User: The target is the bromodomain of yeast Bromodomain-containing factor 2. Where does this helical minibinder sit on it?

Target: EAEELPPHQSKYLLSSIKATKRLKDARPFLKPVDPIALNIPHYFNYVQTPMDLSLIETKLQGNVYHSVEQVTSDFKTMVDNCLNFNGPESSISSMAKRIQKYFEKKLSAM

Starting binder: MLSLYKRYLIIFHSLAKRYLANGGLDPKEVNSAFNKFLDEADVDPDIKDDNITKIINIYAQLYFILRTKGDVKELIALIEEYMAAA

Expert: Binder helices 2 and 3 cover a site of helices and loops, including target Lys24, Arg27, Tyr46, Phe85, Ser91, Ile92 and Met95. All structures and binding outcomes here are computed predictions, not measurements. Each variant is compared with the reference, the best design so far.

User: What does Glu74→Pro do in the binder?

Expert: Predicted binding is essentially unchanged, so the start remains the reference. Glu74, in helix 4, hydrogen-bonds to target Asn39, which proline hardly reaches. That bond seems dispensable.

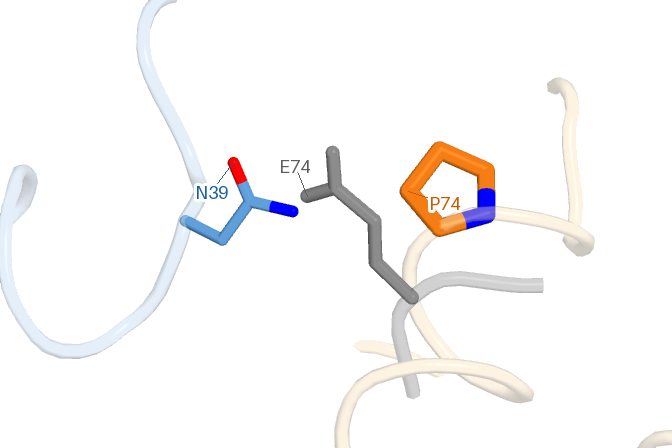
Glu74→Pro beside target Asn39, with the old side chain gray, the new one orange and the target blue. Here and below, any dashes link polar atoms that lie close in one sampled model; the text follows the consensus of the predictions, so the two can differ.

User: And Asn35→Asp + Phe64→His?

Expert: This variant is a better predicted binder and becomes the reference. Asp35, in helix 2, keeps the hydrogen bond to target Ser91, which its charge may strengthen. His64, in helix 3, still lies against target Tyr46 and Phe85, adding hydrogen bonds to target His42 and the Phe85 backbone. Either substitution could be responsible.

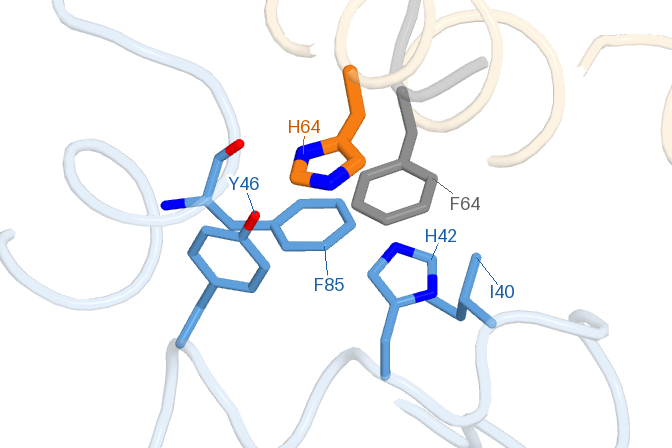
Phe64→His among target Ile40, His42, Tyr46 and Phe85.

User: What about His64→Asp + Arg67→Lys?

Expert: The modelled interface deteriorates sharply, and neither is kept. His64 rests on the target's aromatic rings, while Arg67 meets target Asn86 and Gly87. The variant cannot be placed reliably, but a short, charged aspartate plausibly suits those rings poorly, and lysine may miss arginine's bond to the target backbone.

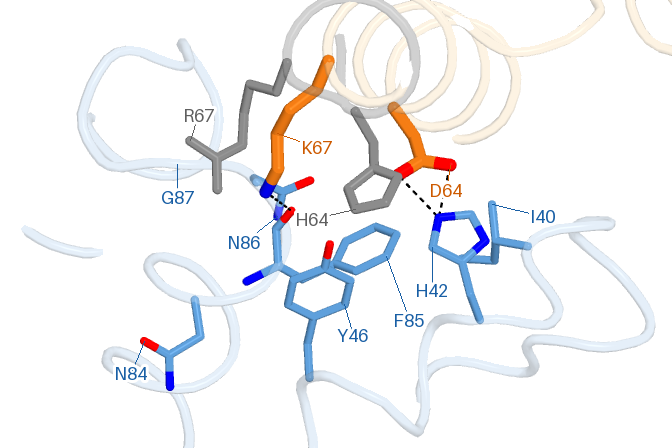
His64→Asp + Arg67→Lys near target Tyr46, Phe85, Asn86 and Gly87.

User: How does Ala60→Ile fare?

Expert: It is predicted to strengthen binding and is carried forward. Alanine, in helix 3, only grazes target Phe85 and Asn86, whereas isoleucine reaches target Ile92. The larger hydrophobic side chain probably fills spare room, outweighing the loss of binder His64's bond to the target backbone.

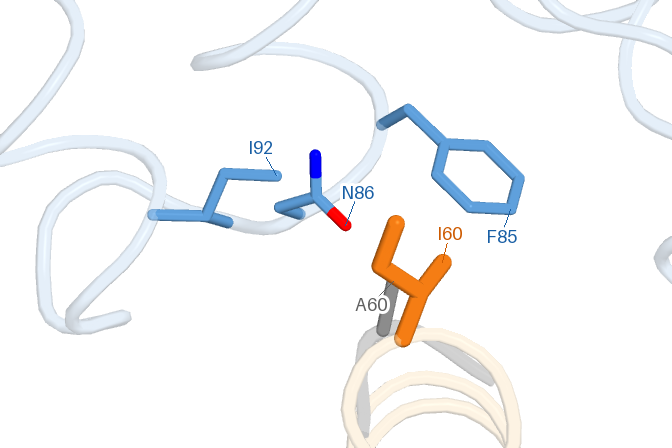
Ala60→Ile with target Phe85, Asn86 and Ile92.

User: And Ile52→Ala + Glu74→His?

Expert: The calculation shows no clear preference, so the reference stands. Alanine gives up most of Ile52's contact with target Arg27, while His64 keeps a hydrogen bond to target Asn39 and adds packing. The effects may cancel, or both may be small.

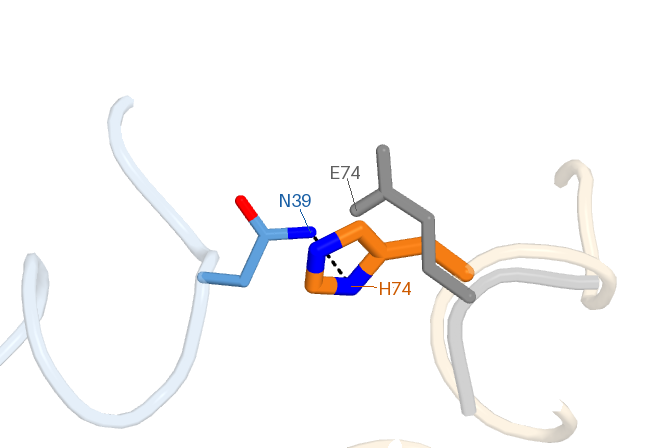
Glu74→His beside target Asn39.

User: What happens with Asp42→Tyr + Ile56→Trp?

Expert: This is a far poorer predicted binder and is set aside. In the reference, Asp42 forms a salt bridge with target Lys24, and Ile56 lies against target Arg27. No dependable arrangement emerges for the variant. Tyrosine removes the charge and tryptophan may crowd the interface, but their effects cannot be separated.

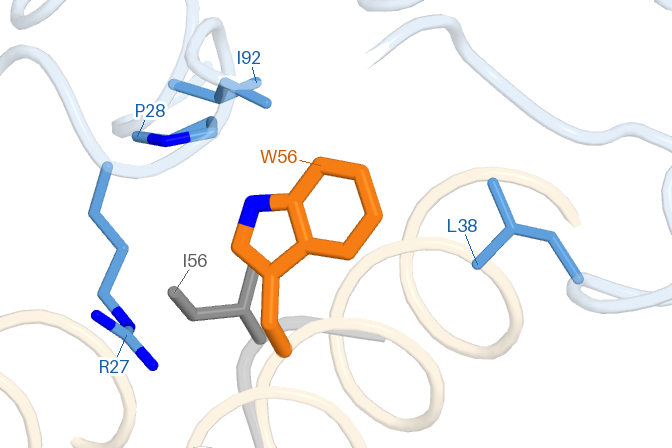
Ile56→Trp near target Arg27, Pro28, Leu38 and Ile92.

User: What does His64→Phe do alone?

Expert: Predicted binding holds level, and His64 stays. Both rings contact target Tyr46 and Phe85, with phenylalanine also touching target Ile40. This hints that Asp35 supplied the earlier gain, although Ile60 has since changed the surroundings.

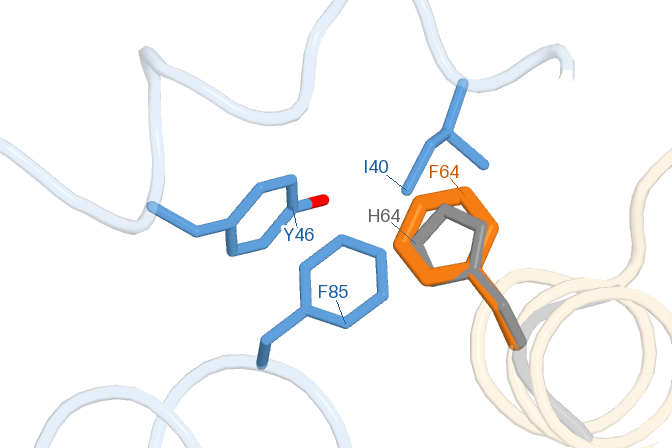
His64→Phe with target Ile40, Tyr46 and Phe85.

User: And Asp49→Tyr + His64→Tyr?

Expert: The pair is predicted to weaken binding and is dropped. Position 49, in helix 3, trades its salt bridge with target Arg27 for contact with target Leu30. Tyr64 meets the same residues as phenylalanine did. The lost charge pairing may be the cost, though Tyr64's hydroxyl could also fit poorly.

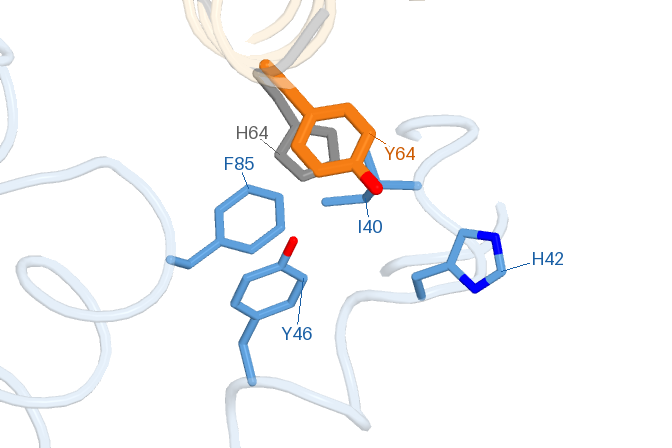
His64→Tyr among target Ile40, His42, Tyr46 and Phe85.

User: How about Tyr59→His?

Expert: It is slightly disfavored by the calculation, so Tyr59 remains in helix 3. Both rings touch target Ile92, but the shorter histidine loses the hydrogen bond to the backbone of target Ser91, which may explain the small decline.

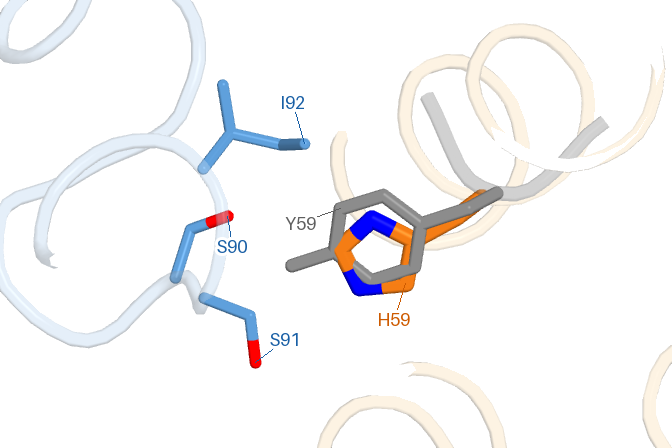
Tyr59→His beside target Ser90, Ser91 and Ile92.

User: What of Asn31→Leu + Asp35→Ser?

Expert: The variant is predicted to bind much more weakly, and the reference holds. From helix 2, Asn31 hydrogen-bonds to the target backbone at Glu89 and Ser91, and Asp35 also bonds to Ser91. The new contacts are too uncertain to read, but leucine's side chain cannot hydrogen-bond, and serine may be too short.

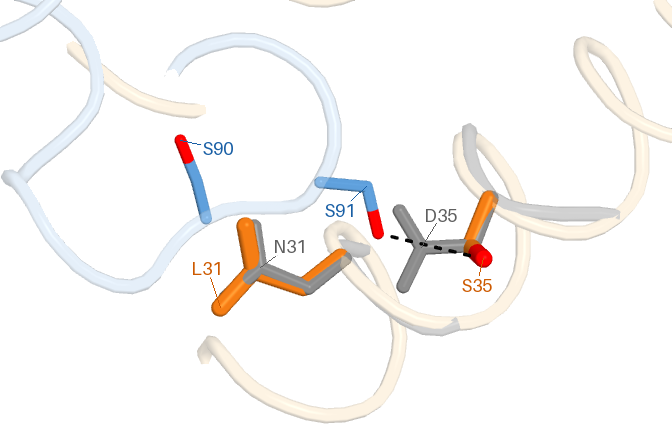
Asn31→Leu + Asp35→Ser near target Ser90 and Ser91, with the old binder overlaid on the new pose.

User: And Val43→Leu + Leu78→Glu?

Expert: The modelled interface neither improves nor deteriorates appreciably, and neither is adopted. These positions, in helices 2 and 4, make no consistent target contact before or after.

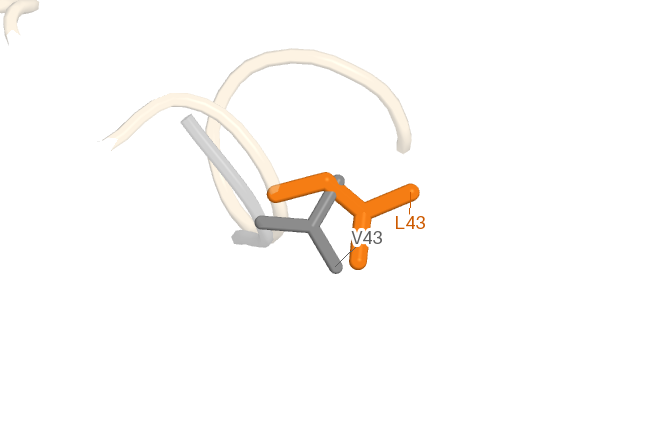
Val43→Leu, with no target residue close enough to draw.

User: What does Asn57→Leu change?

Expert: Predicted binding is much the same, so Asn57 stays. Either side chain leans on target Leu38 from helix 3, and a more hydrophobic contact brings no evident benefit.

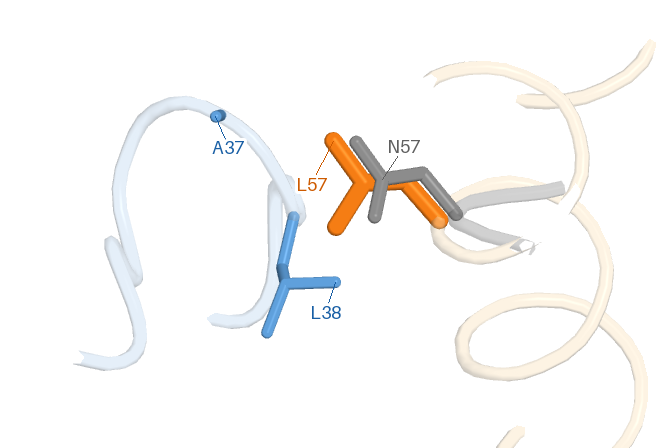
Asn57→Leu beside target Ala37 and Leu38.

User: How does Glu74→Pro fare on the current reference?

Expert: The calculation is again indifferent, and Glu74 is retained. Proline loses the hydrogen bond to target Asn39 without apparent cost in this background too.

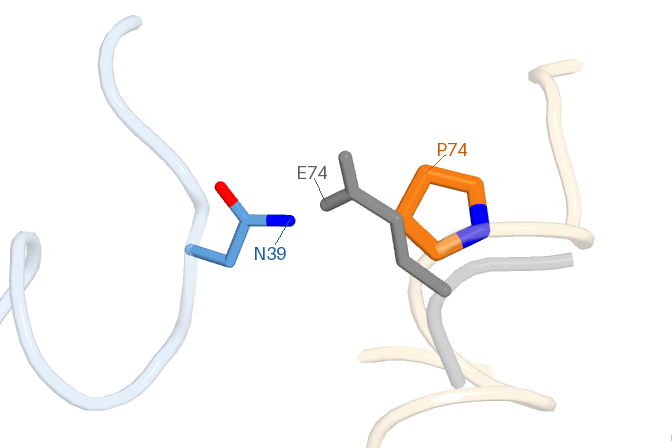
Glu74→Pro next to target Asn39.

User: And Leu38→Ile + His64→Phe?

Expert: The modelled interface improves, making this the reference. Binder Leu38, in helix 2, contacts target Met95, while isoleucine touches both Met95 and target Lys24. The Lys24 salt bridge shifts from binder Asp42 to Asp39, and Phe64 again adds target Ile40. Since His64→Phe alone is neutral, the gain probably comes from isoleucine's differently branched shape, perhaps in combination with Phe64.

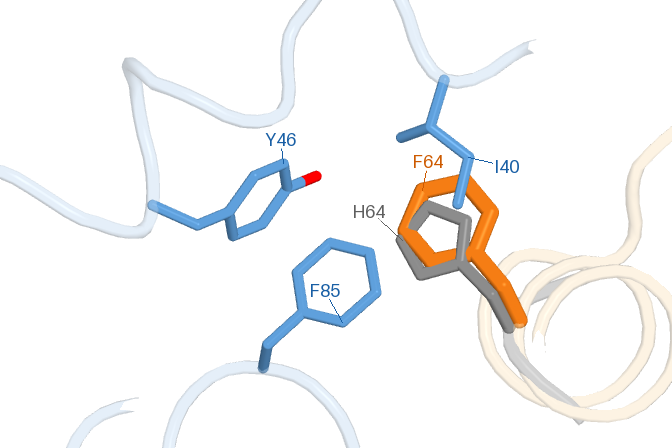
His64→Phe against target Ile40, Tyr46 and Phe85.

User: Which design ranks highest overall?

Expert: The one carrying Asn35→Asp + Leu38→Ile + Ala60→Ile, with position 64 back to phenylalanine. It is a far better predicted binder than the start, and its interface is modelled with confidence.

Its sequence: MLSLYKRYLIIFHSLAKRYLANGGLDPKEVNSAFDKFIDEADVDPDIKDDNITKIINIYIQLYFILRTKGDVKELIALIEEYMAAA

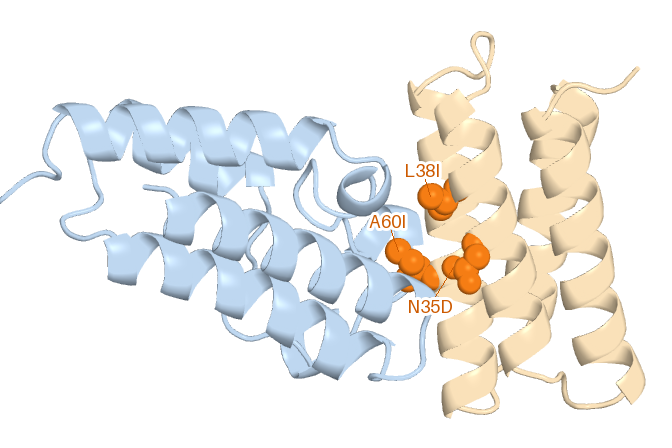
The whole final complex, with the target pale blue, the binder pale orange and side chains that differ from the start as orange spheres.

User: What does this target want from a binder?

Expert: The predictions favor hydrophobic packing bordered by polar contacts. Isoleucines at binder positions 38 and 60 cover target Met95 and Ile92, and phenylalanine or histidine at 64 meets target Tyr46 and Phe85. Binder Asn31, Asp35 and Tyr59 supply hydrogen bonds around target Ser91, while binder Asp39 or Asp42 pairs with target Lys24, and Asp49 with target Arg27. Binder positions 43, 57, 74 and 78 appear tolerant.

The calculation mildly disfavors histidine at 59 and plainly disfavors tyrosines at 49 and 64 together. Most to be avoided, each judged only as a pair, are leucine at 31 with serine at 35, bulky aromatics at 42 and 56, and aspartate at 64 with lysine at 67.